# Designing a minibinder for a pentapeptide repeat protein

The target was a pentapeptide repeat-containing protein from Methylovulum psychrotolerans.

Target sequence: MFQYSTKDTANFLLVEIEEAVEGLDLLVLTDDNLRWADLRWIDLRWADLQGANFQVADLQEANLQGANLQGANLQGADLQVANLLGADLQGANLQEGNFRWADLEKADLEKANFTNAKISKYQLSMAKNYNKAILKNLNPP

Starting binder: MRELYVEELVNLFRKGLERGELEAIIKESLVLFKQFVKDVRKEFGGSKTDEEIKEMFKEILREAVSRL

In silico complex, binder last:
């Protein structure tokens, strides 16, 4: 059986984590209230944003790959072209959000509320647990 | 505070490597980083720059990996 060195694997992960740490904006990482914030193109990959308030924030082209957004308030947020690959959106408030061209592949949508969101059924179908989301009155672009 | 973070990261890496859950190692390490930022700001009254805080955590991470 092929086996990677545990040390070699750990060193690879070390580099990945160091790069992620270096790229993080620490004010955004630790600020629980980002209503109406201009966060375009921000790099928040893997960030712990559980419960954060992004209401009406501009997150166009933000990189949220793998981010923890459980219970976050993204109501009215602009997520056009955002990278949400593998993001945890469980229980998030996404009402009236704009997801045009956003990547939701493998994102977890359990209990997420997309009421009145601009999002297509195709985008939703790429995610996990979209059948457990609230999908009322979708406004496909 | 340093040694507690080193030990937590060692445990995190060992668990994730044993289970082959490499993405979890990355995610949980960044959860610890967020808490570390808050702890440093509380302990040092905001006297540490963002660059210093990041470097402090990277040193902790390197130490943890060295113990594997």
């Amino acid at each position: 059986m092929f086996q990677y060195s545990t040390k070699d694997t750990a060193n690879f992960l070390l580099v990945e984590i160091e790069e992620a740490v270096e790229g993080l904006d620490l004010l955004v990482l630790t600020d629980d209230n980002l209503r109406w914030a201009d966060l375009r193109w921000i790099d928040l990959r893997w960030a712990d944003l559980q419960g954060a308030n992004f209401q009406v924030a501009d997150l166009q082209e933000a990189n949220l790959q793998g981010a923890n957004l459980q219970g976050a308030n993204l109501q009215g947020a602009d997520l056009q072209v955002a990278n949400l690959l593998g993001a945890d959106l469980q229980g998030a408030n996404l009402q009236e959000g704009n997801f045009r061209w956003a990547d939701l592949e493998k994102a977890d949508l359990e209990k997420a509320n997309f009421t009145n969101a601009k999002i297509s059924k195709y985008q939703l179908s790429m995610a996990k647990n979209y059948n457990k989301a609230i999908l009322k009155n979708l406004n496909p672009p | 505070m340093r040694e507690l973070y080193v030990e937590e990261l060692v445990n995190l890496f060992r668990k994730g490597l044993e289970r082959g859950e490499l993405e979890a190692i990355i995610k949980e390490s960044l959860v610890l980083f967020k808490q570390f930022v808050k702890d440093v700001r509380k302990e040092f009254g905001g006297s540490k720059t963002d660059e210093e805080i990041k470097e402090m955590f990277k040193e902790i991470l390197r130490e943890a990996v060295s113990r594997l």

None of these binders was made or assayed, so every structure and binding effect is a computed prediction.

## Round 1: L61T

L61T was predicted to leave binding about the same. In the binder's third helix, leucine had packed against target L14 and I17, while threonine reached only L14. The backbone hydrogen bonds from binder V65 and S66 to target K7 also disappeared, apparently at little cost. The starting design remained the parent sequence.

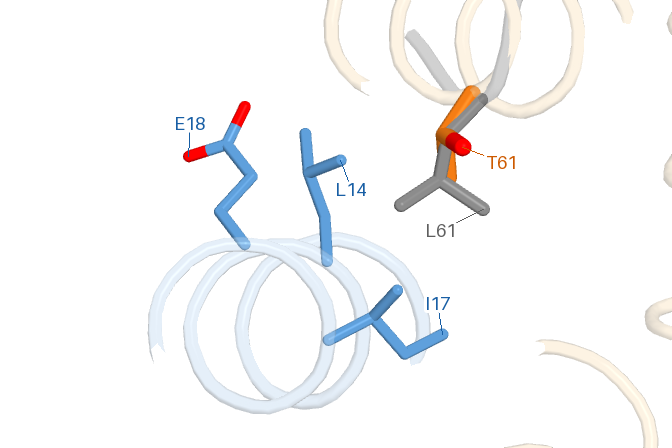
L61T beside target L14, I17 and E18, with the old side chain in gray, the new one in orange and target residues in blue. Dashes in these pictures mark polar contacts in a single prediction; only those that persist from model to model count as bonds in the text.

## Round 2: E23D, R41M and L61G

Together, E23D, R41M and L61G were strongly disfavored by the calculation and were dropped. In the parent sequence, E23 and R41 on the second helix had respectively touched target W46 and hydrogen-bonded to target T30, while L61 covered target L14 and I17. The variant had no reliable placement on the target, and no single change could be blamed.

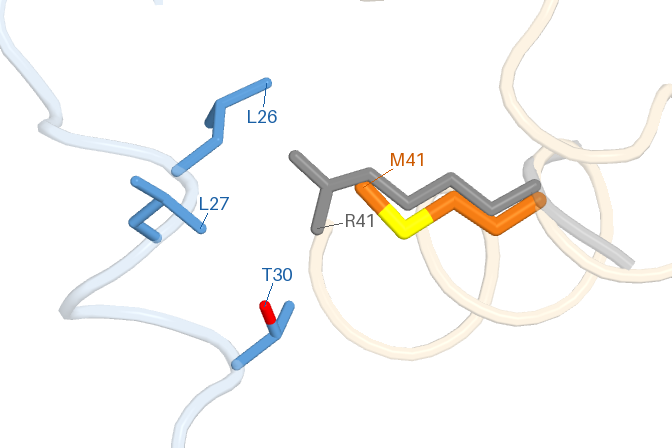
R41M near target L26, L27 and T30, with the variant overlaid on the earlier design's pose.

## Round 3: L30Y

With L30Y, the binder was predicted to bind much worse. Leucine on the second helix had rested against target A20 and W46, and the tyrosine variant could not be positioned with confidence. The bulky ring may have been too large for that space, so leucine stayed.

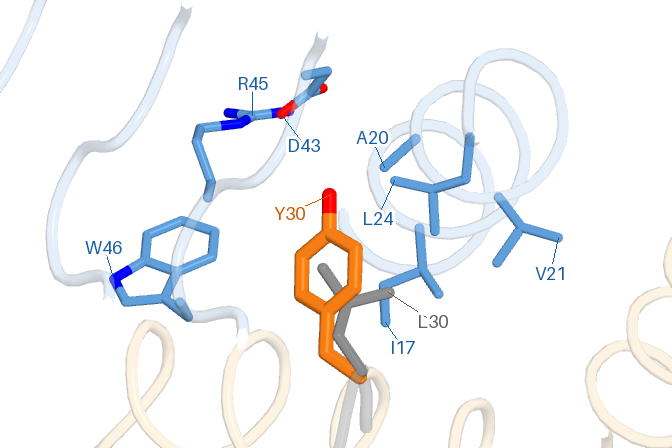
L30Y among target I17, A20, V21, L24 and W46.

## Round 4: L22A

L22A made no real difference to predicted binding and was not kept. Near the start of the second helix, leucine had touched target T9 and L13. Alanine held only L13, and binder S66 lost its backbone hydrogen bond to target K7. A large side chain seemed unnecessary here.

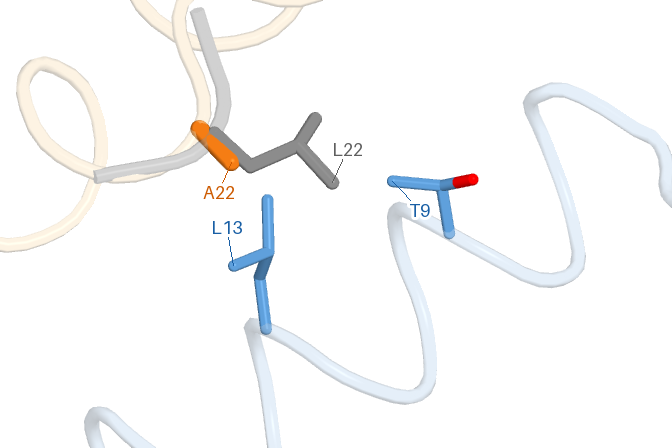
L22A next to target T9 and L13.

## Round 5: L30V

The model rated the L30V variant less likely to bind, and it was discarded. No dependable pose emerged to replace leucine's packing on target A20 and W46. Valine is shorter and branches close to the backbone, which suits a helix less well. With both a larger and a smaller residue disfavored, leucine's shape appeared to matter.

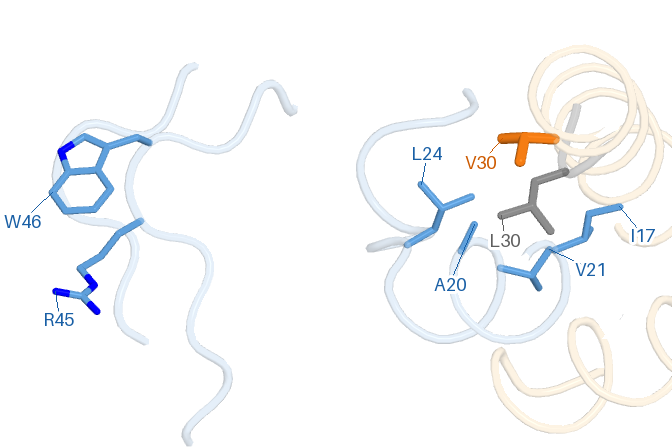
L30V among target I17, A20, V21, L24 and W46.

## Round 6: L22P

The calculation neither favored nor disfavored L22P. Like alanine, proline kept the contact with target L13 and gave up T9. Proline usually disrupts helices but is often accommodated in the first turn, which may explain the tolerance. The parent sequence was unchanged.

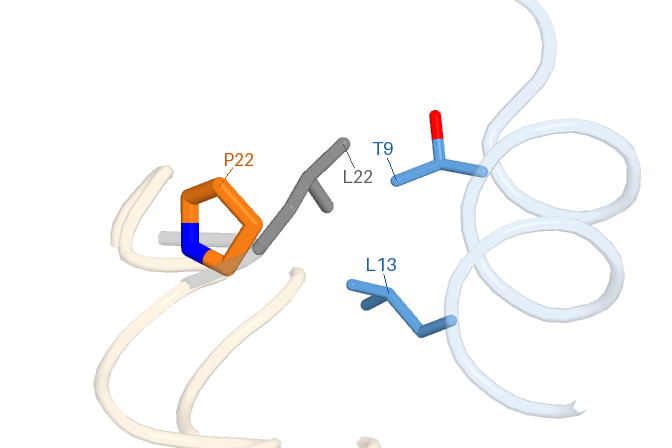
L22P next to target T9 and L13.

## Round 7: F33M

Predicted binding held level with F33M, which was not adopted. From the middle of the second helix, phenylalanine had spanned target V21, L24, L26 and L29. Methionine touched only V21 and L26, suggesting that a flexible nonpolar chain could cover enough of this hydrophobic patch.

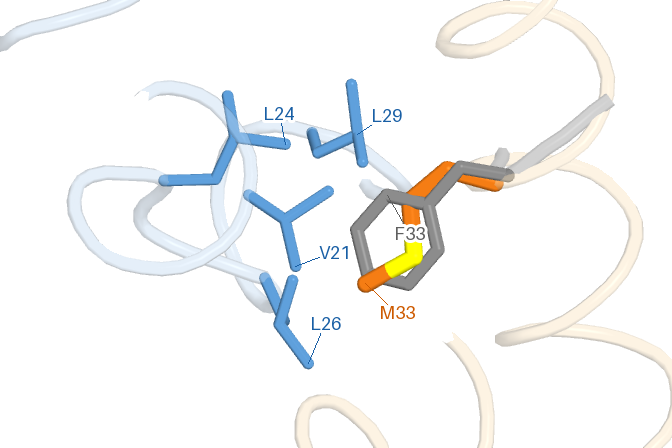
F33M facing target V21, L24, L26 and L29.

## Round 8: K34I, R41E and D50R

Combining K34I, R41E and D50R was predicted to destabilize the complex severely, and the set was rejected. Binder K34 had packed on target L29 and D48 and hydrogen-bonded to the D48 backbone, a bond isoleucine's side chain cannot make. Binder R41 had bonded to target T30, and binder D50 had touched target L26. With all these positions altered and no trustworthy pose, their effects could not be separated.

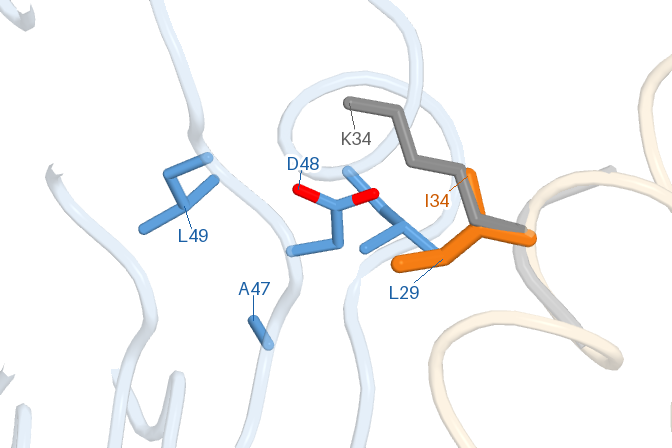
K34I near target L29, A47, D48 and L49, with the variant overlaid on the earlier design's pose.

## Round 9: D50R

On its own, D50R was predicted to weaken binding and was left out. Aspartate, early in the third helix, had lain against target L26, and the arginine variant had no convincing pose. That contact did not explain the result, though an acidic residue often stabilizes the start of a helix. The penalty was smaller than in round 8, implying that K34I, R41E or both had added to it.

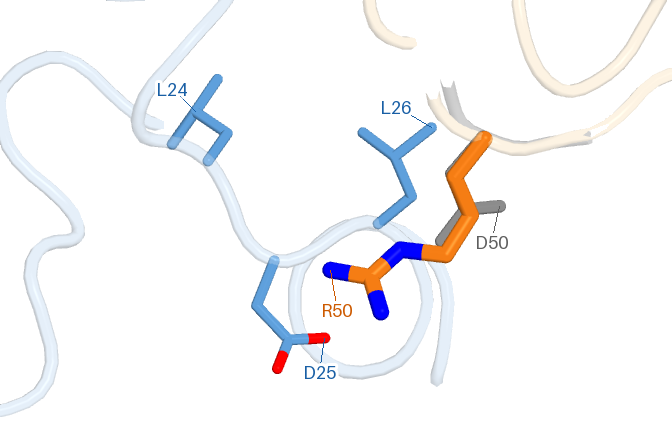
D50R near target L24, D25 and L26, with the variant overlaid on the earlier design's pose.

## Round 10: K27E

K27E was disfavored by the calculation. Lysine on the second helix had packed on target W46, whereas glutamate made no lasting contact. Binder I26 and L30 also left W46, and binder K34 lost its hydrogen bond to the target D48 backbone. These losses, with nothing to replace them, probably accounted for the result, and lysine was retained.

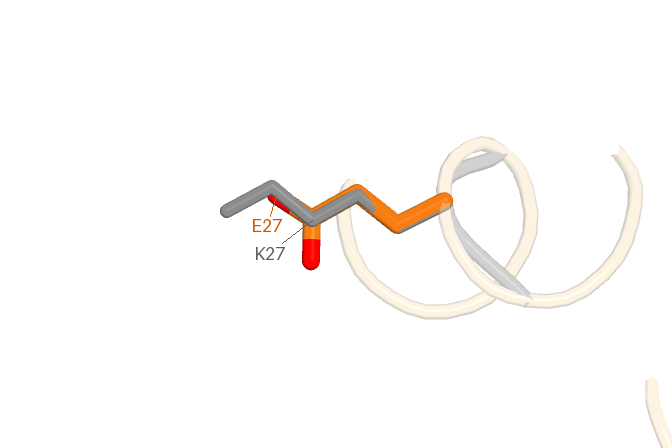
K27E, with the old binder overlaid on the new pose and no target residue near enough to draw.

## Round 11: E8R

The E8R variant was predicted to bind far better and became the parent sequence. Glutamate on the first helix had made no consistent contact. Arginine packed on target D43 and L44 and hydrogen-bonded to the backbone of D43 and R45. Its long, positive side chain plausibly suited a loop offering backbone carbonyls and an aspartate.

The binder also shifted, bringing in more of its first helix. Binder L4 met target W46, E7 formed a salt bridge with target R45, and N11 hydrogen-bonded to target D43. Binder I26, K27 and L30 all let go of W46, so those contacts were evidently replaceable.

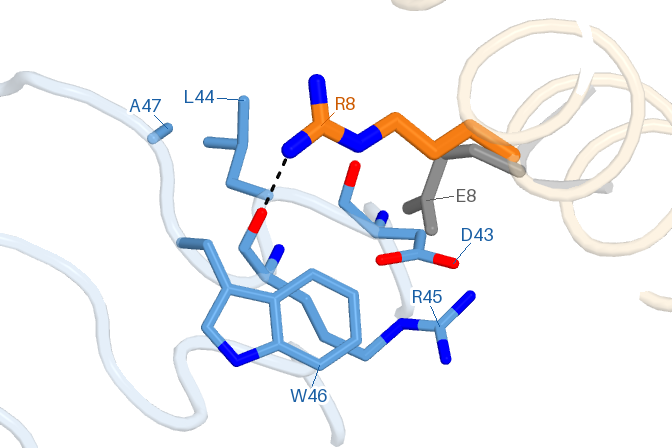
E8R beside target D43, L44, R45 and W46, with the old binder overlaid on the new pose.

## Round 12: E28H

E28H was predicted to strengthen binding and was carried forward. Glutamate on the second helix had packed on target D38, L39 and I42 and bonded to the R40 backbone, but its negative charge sat close to that of D38. Histidine hydrogen-bonded to the D38 backbone instead and packed along the target loop from D38 to I42. Relief of the repulsion and broader packing probably both helped.

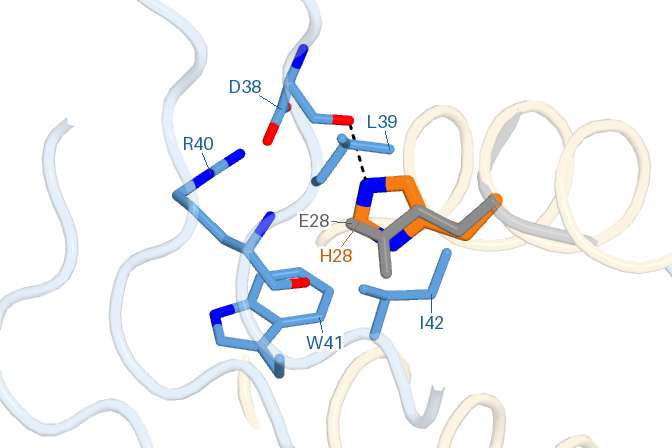
E28H against target D38, L39, R40, W41 and I42.

## Round 13: S29G

By the model, S29G left the binder about as likely to bind, and it was set aside. Serine on the second helix had packed on target I17, which glycine only grazed. Binder R8 lost its bond to the target D43 backbone, and H28 stopped packing on target D38, without an evident penalty.

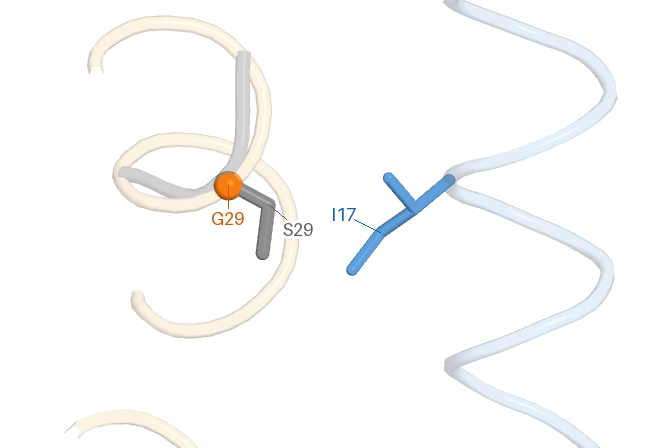
S29G beside target I17.

## Round 14: I25G

Binding was predicted to be worse with I25G. Isoleucine on the second helix had packed on target L13, while glycine merely brushed target W41. Binder F13, L22 and S29 lost contact with target A10, T9 and I17, respectively. New packing by binder L22 and I26 on target F12, and by V65 on target L13, seemingly did not compensate. Isoleucine was kept, and its bulk may have helped seat the helix.

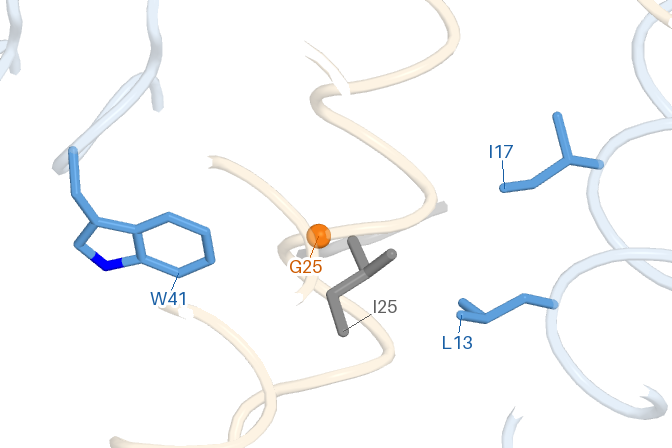
I25G near target L13, I17 and W41.

## Round 15: A24L, I26K and H28Q

The combination of A24L, I26K and H28Q, all on the second helix, was predicted to stabilize the complex and became the parent sequence. Binder L24 kept alanine's contact with target W41 and also reached D38. K26 preserved isoleucine's packing on target L13 and I17, while adding packing and a salt bridge with target E16. Q28 packed less widely than histidine, on target L39 and I42, but hydrogen-bonded to the backbone of both D38 and R40. Binder L17 also gained contact with target T6. No change was tested alone, so the credit belonged to the set.

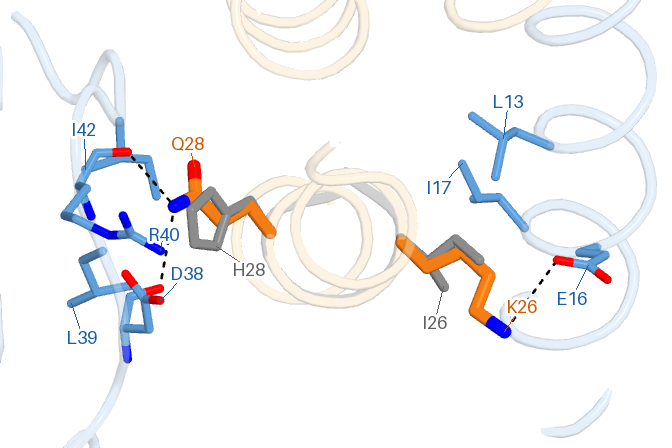
H28Q and I26K with target L13, E16, I17, D38, L39, R40 and I42.

## Round 16: S29A

S29A had no appreciable effect on predicted binding and was not retained. Alanine packed on target I17 as serine had. Elsewhere, binder K38 gained packing on target D48, while Q35 lost its bond to that residue's backbone. As with glycine, the serine hydroxyl appeared dispensable.

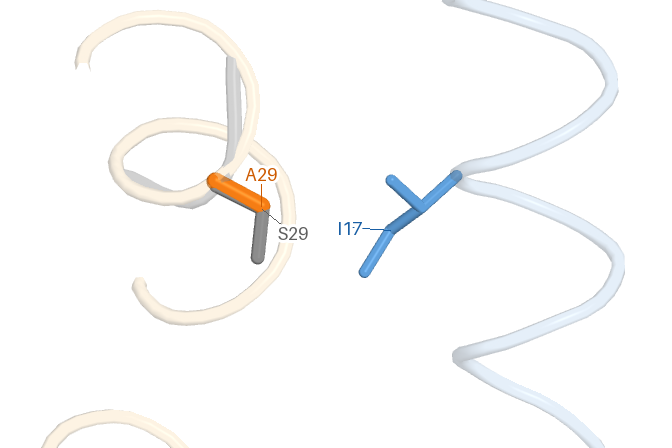
S29A beside target I17.

## Round 17: Q28R

Q28R was predicted to weaken binding sharply, so glutamine stayed. Arginine kept the hydrogen bonds to the backbone of target D38 and R40, added a salt bridge with D38 and extended its packing to R40 and W41. Binder L12 also gained contact with target W41. However, the new positive charge lay close to target R40, and that repulsion may have outweighed the gains. With glutamate also inferior to histidine, this site between opposite charges seemed to prefer a neutral residue.

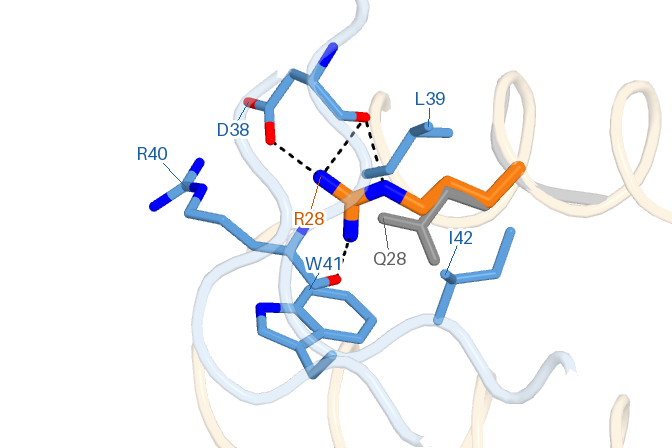
Q28R against target D38, L39, R40, W41 and I42.

## The final design and what the target favors

The best design came from round 15 and differed from the start by E8R, A24L, I26K and E28Q. It was predicted to bind far better than the starting binder, with a confidently modelled interface.

Final binder: MRELYVERLVNLFRKGLERGELELIKKQSLVLFKQFVKDVRKEFGGSKTDEEIKEMFKEILREAVSRL

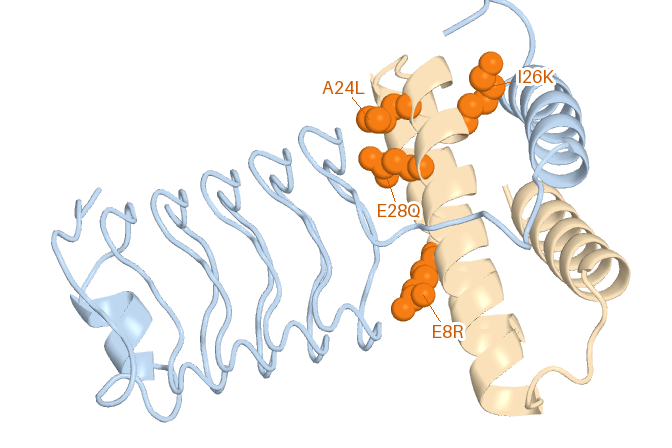
The final complex, with the target in pale blue, the binder in pale orange and side chains that differ from the start as orange spheres.

The predictions favored nonpolar cover along the target's helix and adjoining loop. Binder F13, I25, L30, F33, F57, L61 and V65 supplied it, across target A10, L13, L14, I17, A20, V21, L24 and L26. Position 25 preferred isoleucine to glycine, and position 30, tested before the pose shifted, preferred leucine to tyrosine or valine. Positions 22, 29, 33 and 61 tolerated smaller or more flexible residues.

On the target loop from D38 to W46, the calculation favored side chains that hydrogen-bond to the backbone. Arginine at binder position 8 gave the largest predicted gain and ended in a salt bridge with target D43. Position 28 did best with glutamine or histidine, both polar and largely uncharged. Leucine at 24, against target W41, and lysine at 26, paired with target E16, were supported only as a set with Q28.

The predictions argued against glutamate or arginine at binder position 28, where each met a like charge, and against the charge reversals K27E and D50R in the starting design.